A phenylalanine at the head of a Phe-Pro-Phe loop was the most distinctive residue of this site on a stress-response A/B barrel domain-containing protein from leotiomyceta. The site also took in neighbouring helices rich in polar and charged residues, and the binder was an antibody Fv. All structures and outcomes here were predicted by models, and none was tested by experiment.

Target sequence: MTLVHIVLFKFRSDVTQEHKQKFVSELKTLKSLPSVKNGRLIVGGPSVTDPIERSKGFEISLLSYHENQDALAEYQASDEHHRVTSTYMFPFKEDLVRFDFEVDPEDEYMCAFPISKTA

Starting design: VH: QVQLQQSGPRLVRPSQTLSLTCAISGDSITSGSVYWSWIRQSPSRGLEWLGRTFYDEEWYNDYAVSVKSRITVNPDTSRNQFTLQLNSVTPEDTALYYCARESPVLGAPAVLVFDYWGQGTLVTVSS VL: QSALTQPASVSGSPGQSITISCTGTSSDGERYDFLNWYQQHPDKAPKVLLYEVKPYDSGVSSRFSGSKSGNTASLTISGLQAEDQADYHCSSTATKDLIVFGGGTKLTVL

Backbone model:
Amino acid sequence: MTLVHIVLFKFRSDVTQEHKQKFVSELKTLKSLPSVKNGRLIVGGPSVTDPIERSKGFEISLLSYHENQDALAEYQASDEHHRVTSTYMFPFKEDLVRFDFEVDPEDEYMCAFPISKTA
Amino acid sequence: QVQLQQSGPRLVRPSQTLSLTCAISGDSITSGSVYWSWIRQSPSRGLEWLGRTFYDEEWYNDYAVSVKSRITVNPDTSRNQFTLQLNSVTPEDTALYYCARESPVLGAPAVLVFDYWGQGTLVTVSS
Amino acid sequence: QSALTQPASVSGSPGQSITISCTGTSSDGERYDFLNWYQQHPDKAPKVLLYEVKPYDSGVSSRFSGSKSGNTASLTISGLQAEDQADYHCSSTATKDLIVFGGGTKLTVL
């Protein structure tokens, strides 16, 4: 069973690119949490949407895979998740969008793509 | 100019509740980019962060592991102040207590700093 | 005991340079991100001296500088002056306690 967790981040206009890069690097460390299914946590940005206004000012996205709602709750309650969000996100954010969904059983195989290291 | 003014008793008996107040002027307790913290200092432990409250559409708290079972930090929006309650105190809780604002400094990289502190309140826990 | 270790005391003569270290341990599984240095004169609240490795504002003398490498942050004071005599505290984030301070260093100017 797989639950997909999606977050879009919008930052205050006075937040620097260096801060956003630090936030991205810190978010990526969360893939090591046992509550993240198979280490599958992706952070993306900047948006490449054309026209860019359709991204509505959201610049960074997180997509992570969890076994179920209980695993997502464990992820969100973890000490490391709290450190990252309270240190690098809360004082600097303007807005967030969250969207979580359970993957239909017939689509589960599409969440099991192999992890390969290139380089 | 942001100023933090502390008040509260200087002597508390063991097993009682330590209660301190921090009044804020020059800023709002509901500021969406800052944390409102309590920090204590003793000769044996130095500075020790205890906990904080902050506002993000609703009120949240974070507490240090060592005091998590005994601490409450409460905002009071109408008086623009926040309080520390530390239950079941022992002589180990004797310290100089500070309130402080934690706010971002926007640089490369940006970090949080304790930029304004209260004057400090020496609390003695003794029977 | 503090998870961040500072020397208890450091001394120097006027005009000299001194360095105060702040070291975290990784043996407990904690992850540290060193943030700031605070200066505290007697009977005063601490005040922020450095954020990361940079002076907090224009009121902080360029004689104060910071560095960090691995699990260690350092504060260096060049051209030591009598008014630099104070306690110095480092801070870091940590996973469990979010904010951790070092034990503090008393600087004596001889």

Binder residues are marked HC (heavy chain) or LC (light chain), and unmarked residues belong to the target. Numbering runs sequentially along each chain. At the start, the HC loops surrounded F90, P91 and F92, while the LC faced helical residues including K22, E26, R83 and Y88.

## Design 1

HC S33E, HC A110S, LC D33L and LC K96N together made a far poorer predicted binder than the starting baseline. The complex could not be modelled reliably, so only the old contacts offered clues. HC S33 had rested on P91 and HC A110 on H19 and F92, ring surfaces that may have disfavoured more polar partners. Leucine also could not replace the salt bridge to K22 or the hydrogen bond to Y88 made by LC D33.

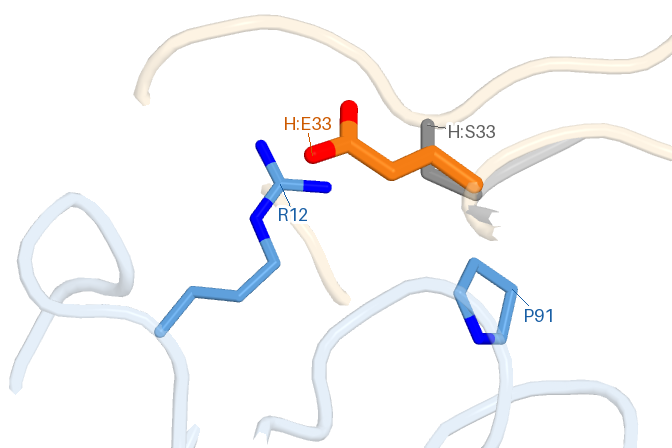
HC S33E is overlaid on the earlier pose near R12 and P91, with the old side chain gray, the new one orange and target residues blue. The close-ups each come from a single predicted structure, whose polar contacts are dashed; the text goes by what most predictions agree on, which may be fewer bonds.

## Design 2

With HC Y35F, HC L106Y, HC A108G and HC V111T, predicted affinity increased, and all four edits entered the baseline. HC Y106 kept the leucine's contacts with D14 and F92, reached R12 and hydrogen-bonded to the P91 backbone. HC F35 stayed against S86, F90 and P91, without the hydroxyl that had bonded to the S86 backbone. HC G108 gave up contact with E18, and HC T111 only grazed F92. With contacts both gained and lost, no single edit could be credited.

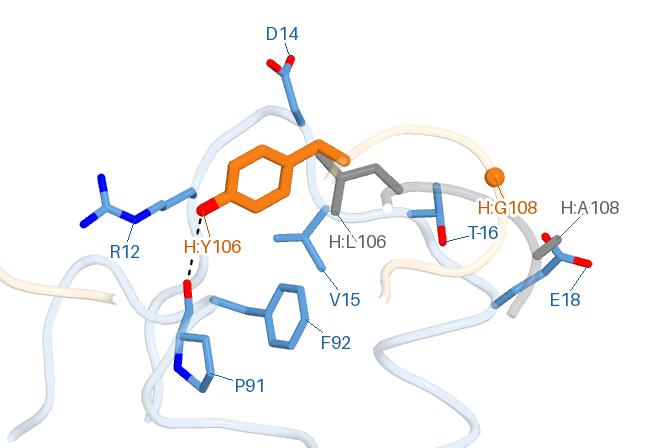
HC L106Y and HC A108G are shown with R12, D14, T16, E18, P91 and F92.

## Design 3

The combination of HC S33T, HC V34G, HC Y55W and HC V105P came out far behind in the prediction. All four original residues had only brushed the F90–F92 loop, and the variant had no dependable placement. Glycine loosens a backbone and proline restricts it, so altered loop shapes were one possible cause.

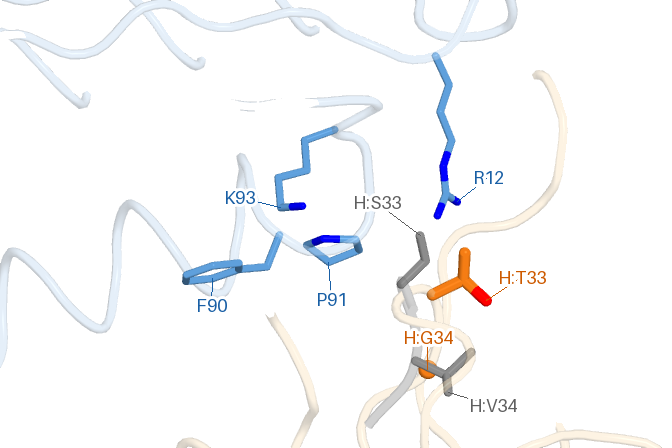
HC S33T and HC V34G appear beside R12, F90, P91 and K93.

## Design 4

HC F54M, HC Y106F, LC D33M and LC T95Q were jointly predicted to be deleterious. HC F106 still lay against R12, D14 and F92 and added V15, but had no hydroxyl for the P91 backbone. LC M33 lost the aspartate's hydrogen bond to Y88. HC M54 remained on F90 and LC Q95 met E80, so the missing hydrogen bonds may have mattered, as may the loss of the HC F35 contact with F90.

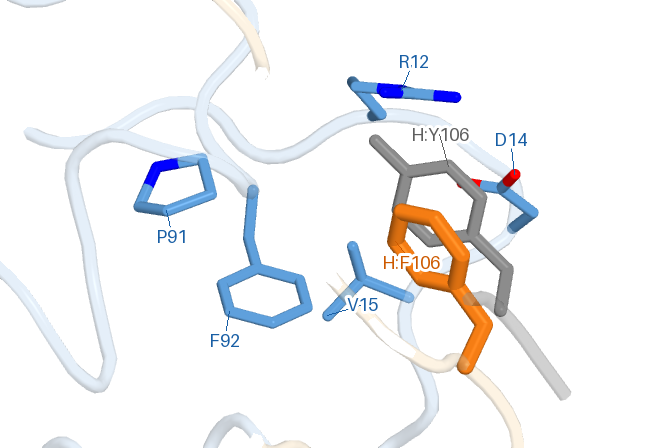
HC Y106F is drawn with R12, D14, V15, P91 and F92.

## Design 5

Predicted affinity decreased with HC V34A, HC F35Y, LC L35N and LC L98G. HC Y35 regained its hydrogen bond to the S86 backbone but no longer pressed against S86 or F90, and LC G98 left R83. Neither HC V34 nor LC L35 had made much contact with the target, so any cost of replacing them probably arose within the antibody.

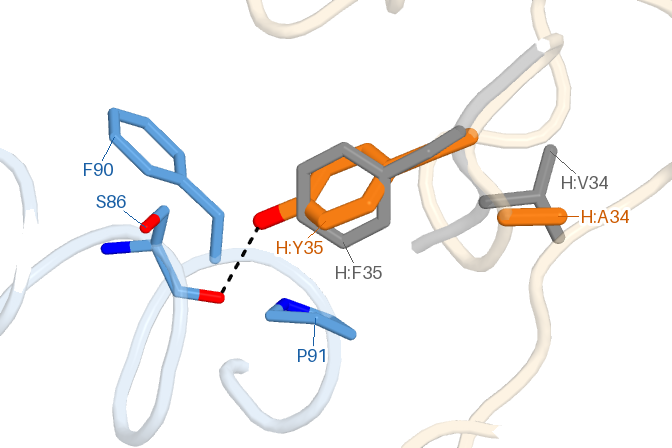
HC F35Y and HC V34A are shown near S86, F90 and P91.

## Design 6

HC S31T, HC Y60W, HC Y106L and LC F34W gave a better predicted binder, which became the baseline. HC W60 reached H82, where the tyrosine had made no lasting contact. LC W34 kept T87 and Y88 and added H19 and F92. Meanwhile HC L106 gave up R12 and the P91 hydrogen bond, and HC T31 stayed clear of the target. The broad tryptophan rings plausibly suited these aromatic surfaces, although neither was tested alone.

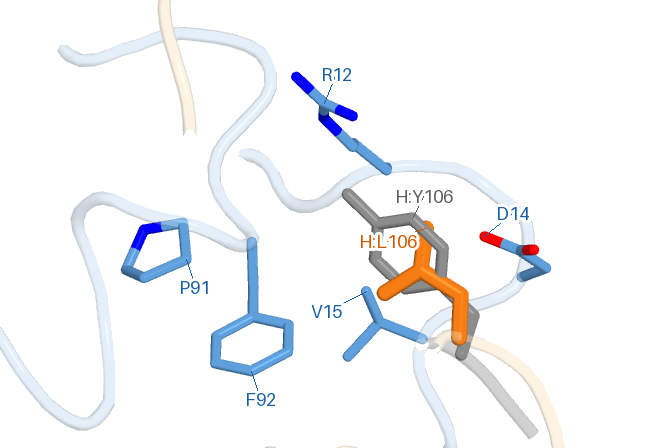
HC Y106L appears with R12, D14, V15, P91 and F92.

## Design 7

A design carrying HC S33Y, HC F54L, HC W60F and HC N61D came out behind in the prediction. HC Y33 touched R12 and P91 but lost the serine's hydrogen bond to R12. HC F60 traded H82 for F90, and HC L54 met F90 without an aromatic ring. Elsewhere, the salt bridge from HC E57 to R98 and the contact of LC W34 with H19 disappeared, suggesting a wider shift in fit.

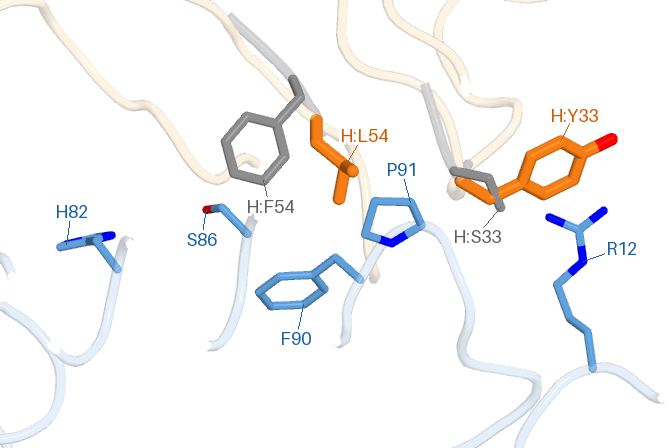
HC S33Y and HC F54L are drawn among R12, H82, S86, F90 and P91.

## Design 8

After HC V34P, HC V105I, HC G107D and LC T95N, predicted affinity decreased sharply. LC N95 only skimmed R83, on which the threonine had rested, and none of the new HC residues made firm contact. HC S33 slipped off P91, and LC W34 off H19 and Y88. Adding a proline and removing a glycine may have distorted the loops, at a cost that new polar contacts with R98 and S86 did not offset.

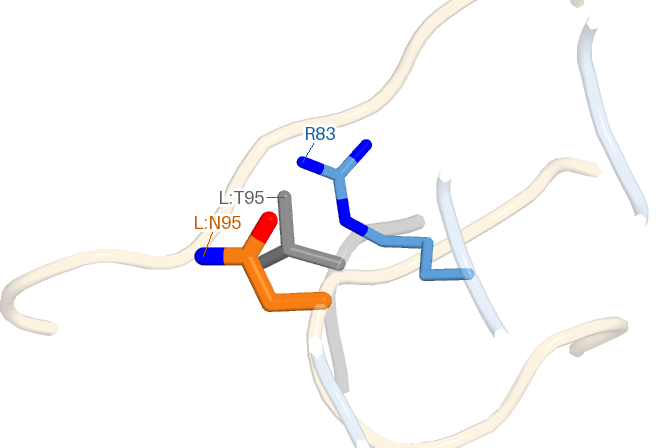
LC T95N is shown next to R83.

## Design 9

HC S33R, HC R52N, HC F54V and LC L98E were predicted to be strongly deleterious as a set. No trustworthy model of the complex emerged. The edits had disturbed four contacting residues at once: HC S33 at R12 and P91, HC R52 at S86, HC F54 at F90 and LC L98 at R83. HC R33 might also have been repelled by R12.

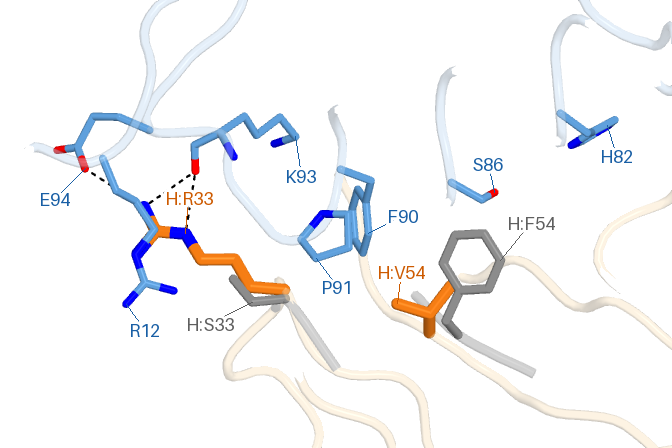
HC S33R and HC F54V appear with R12, H82, S86, F90, P91 and K93.

## Design 10

On its own, HC L106Y was predicted to be neutral, and the baseline stayed unchanged. The tyrosine kept D14 and F92, lay against R12, and hydrogen-bonded to both R12 and the P91 backbone. The extra contacts brought no clear advantage, perhaps because the new hydrogen bonds only replaced those with water.

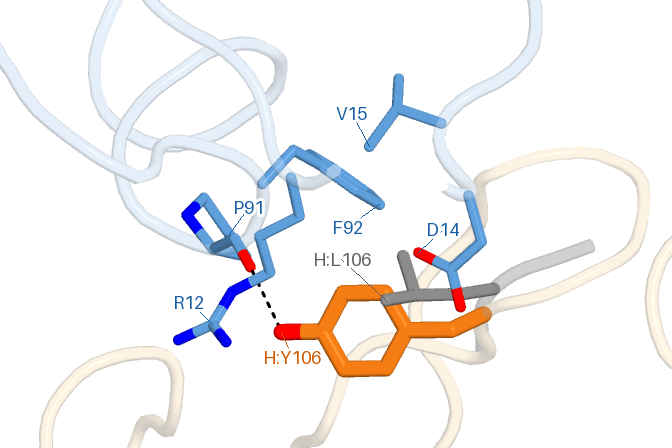
HC L106Y is drawn beside R12, D14, V15, P91 and F92.

## Design 11

HC E102L, HC L106Y and LC T93I came out ahead in the prediction and were carried forward. HC Y106 again bonded to the P91 backbone, and HC G107 gained a main-chain hydrogen bond with D14, though HC S33 lost its bond to R12. Since the tyrosine alone had been neutral, the gain probably needed at least one of the other edits. Their contacts did not show why: HC L102 stayed off the target, and LC I93 touched T87 less than the threonine had.

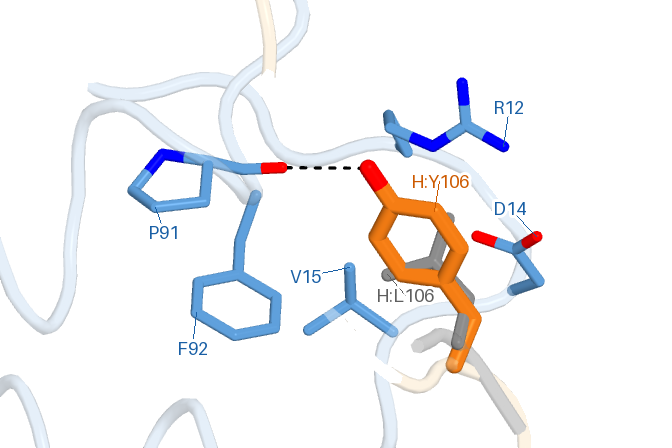
HC L106Y is shown among R12, D14, V15, P91 and F92.

## Design 12

The single edit LC L98P was predicted to be beneficial and joined the baseline. The leucine had leaned on R83, whereas the proline made no lasting target contact, so contacts did not explain the gain. Proline may have held CDR-L3 in a favourable shape. That would fit the flexible glycine and the glutamate tried here, both in poorer predicted binders, though those carried other edits too.

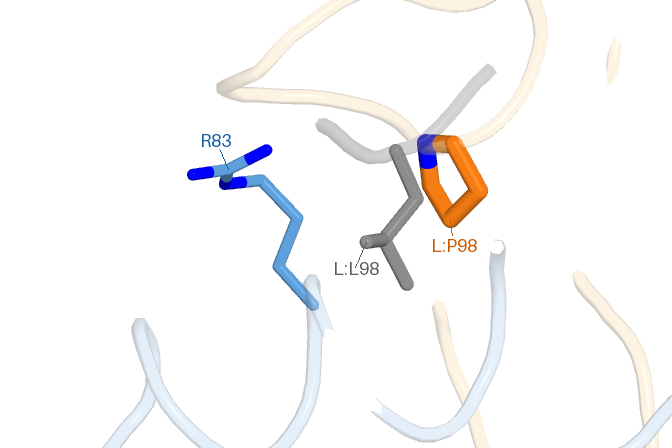
LC L98P appears near R83.

## Design 13

HC G32Q, HC R52I, HC G108L and HC A110V produced a much poorer predicted binder. Its position on the target was too uncertain to read contacts from. HC A110 had fitted against H19 and F92, while HC G32 and HC G108 had lain just at F90 and T16, respectively. Enlarging three such small residues may have crowded the interface or strained the loops.

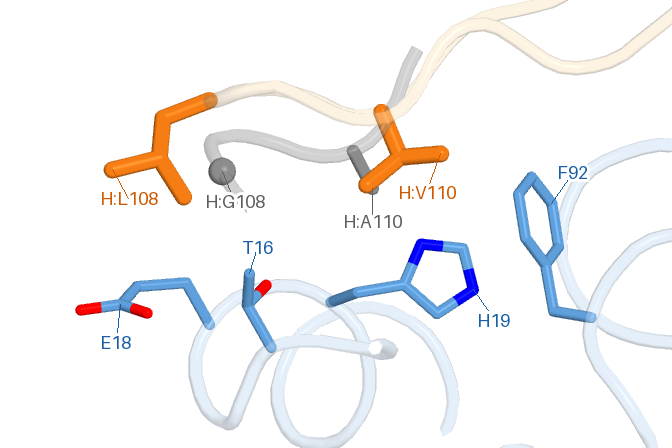
HC A110V and HC G108L are drawn with T16, E18, H19 and F92.

## Design 14

Predicted affinity decreased with HC G108Q alone. The glycine had scarcely met T16, whereas the glutamine lay against E18 and hydrogen-bonded to it. Elsewhere, LC T95 lost contact with R83. A decline despite the new bond suggested that this part of CDR-H3 benefited more from glycine's small size or backbone freedom than from reaching E18.

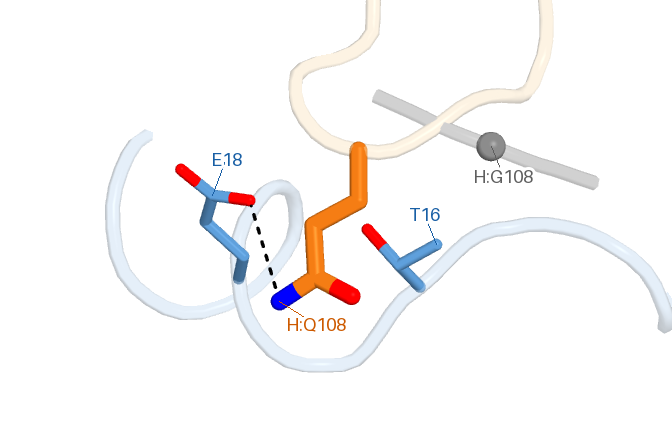
HC G108Q is shown beside T16 and E18.

## Design 15

Together, HC F35Y, HC Y55W, HC G108I and HC T111V fell far behind in the prediction. HC Y35 recovered its bond to the S86 backbone, HC I108 settled on T16, and LC D33 gained a salt bridge to R83. However, HC F54 and HC W60 both left H82, and LC W34 left H19. Those ring contacts may have been worth more than the gains, and the result again fitted a preference for glycine at HC 108.

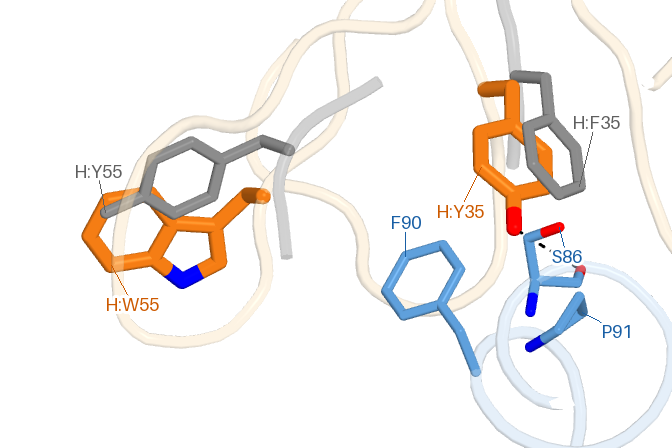
HC F35Y and HC Y55W appear with S86, F90 and P91.

## Design 16

HC F54S, HC Y55V, LC R31S and LC I93V brought a large decrease in predicted affinity. HC S54 still touched F90 but no longer reached H82, and LC S31 lost the arginine's salt bridge to E26. The bridge from HC E57 to R98 also broke. Losing a ring and two charge pairs probably outweighed the contacts gained at T87, F90 and P91.

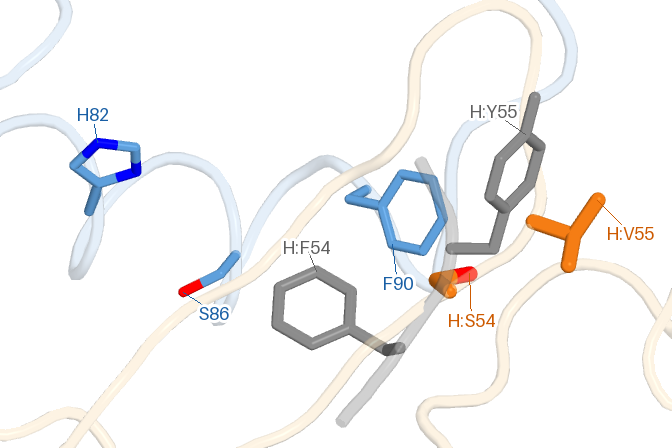
HC F54S and HC Y55V are drawn near H82, S86 and F90.

## The final design

Design 12 was the best overall and a far better predicted binder than the start. It carried HC S31T, HC Y35F, HC Y60W, HC E102L, HC L106Y, HC A108G and HC V111T, with LC F34W, LC T93I and LC L98P.

Final sequence: VH: QVQLQQSGPRLVRPSQTLSLTCAISGDSITTGSVFWSWIRQSPSRGLEWLGRTFYDEEWWNDYAVSVKSRITVNPDTSRNQFTLQLNSVTPEDTALYYCARLSPVYGGPATLVFDYWGQGTLVTVSS VL: QSALTQPASVSGSPGQSITISCTGTSSDGERYDWLNWYQQHPDKAPKVLLYEVKPYDSGVSSRFSGSKSGNTASLTISGLQAEDQADYHCSSIATKDPIVFGGGTKLTVL

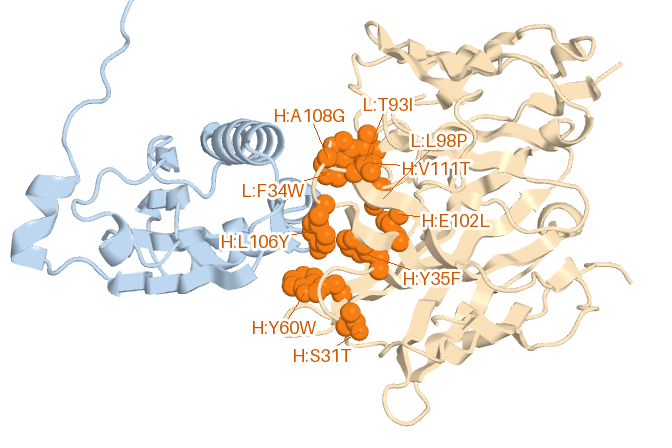
The whole final complex is shown with the target pale blue, the binder pale orange and the side chains that differ from the start as orange spheres.

## What the predictions favoured

The predictions favoured a largely nonpolar cover for F90, P91 and F92, supplied in the confidently modelled final interface by HC F35, HC F54, HC P104, HC A110 and HC L112. Leucine and tyrosine served about equally at HC 106. Large rings suited the adjoining helices, with HC W60 on H82 and LC W34 spanning H19, T87, Y88 and the loop residue F92. Complementary charges lined the edges: HC D56 with K93, HC E57 with R98, LC R31 with E26 and LC D33 with K22.

Single edits supported glycine over glutamine at HC 108 and proline over leucine at LC 98, in both cases the residue with less target contact. Changes to avoid, on the weaker evidence of combined edits, were enlarging HC S33, replacing HC V34 or HC A110, removing the ring of HC F54, and stripping the charge from LC R31 or LC D33. An added hydrogen bond was not enough by itself to raise predicted affinity.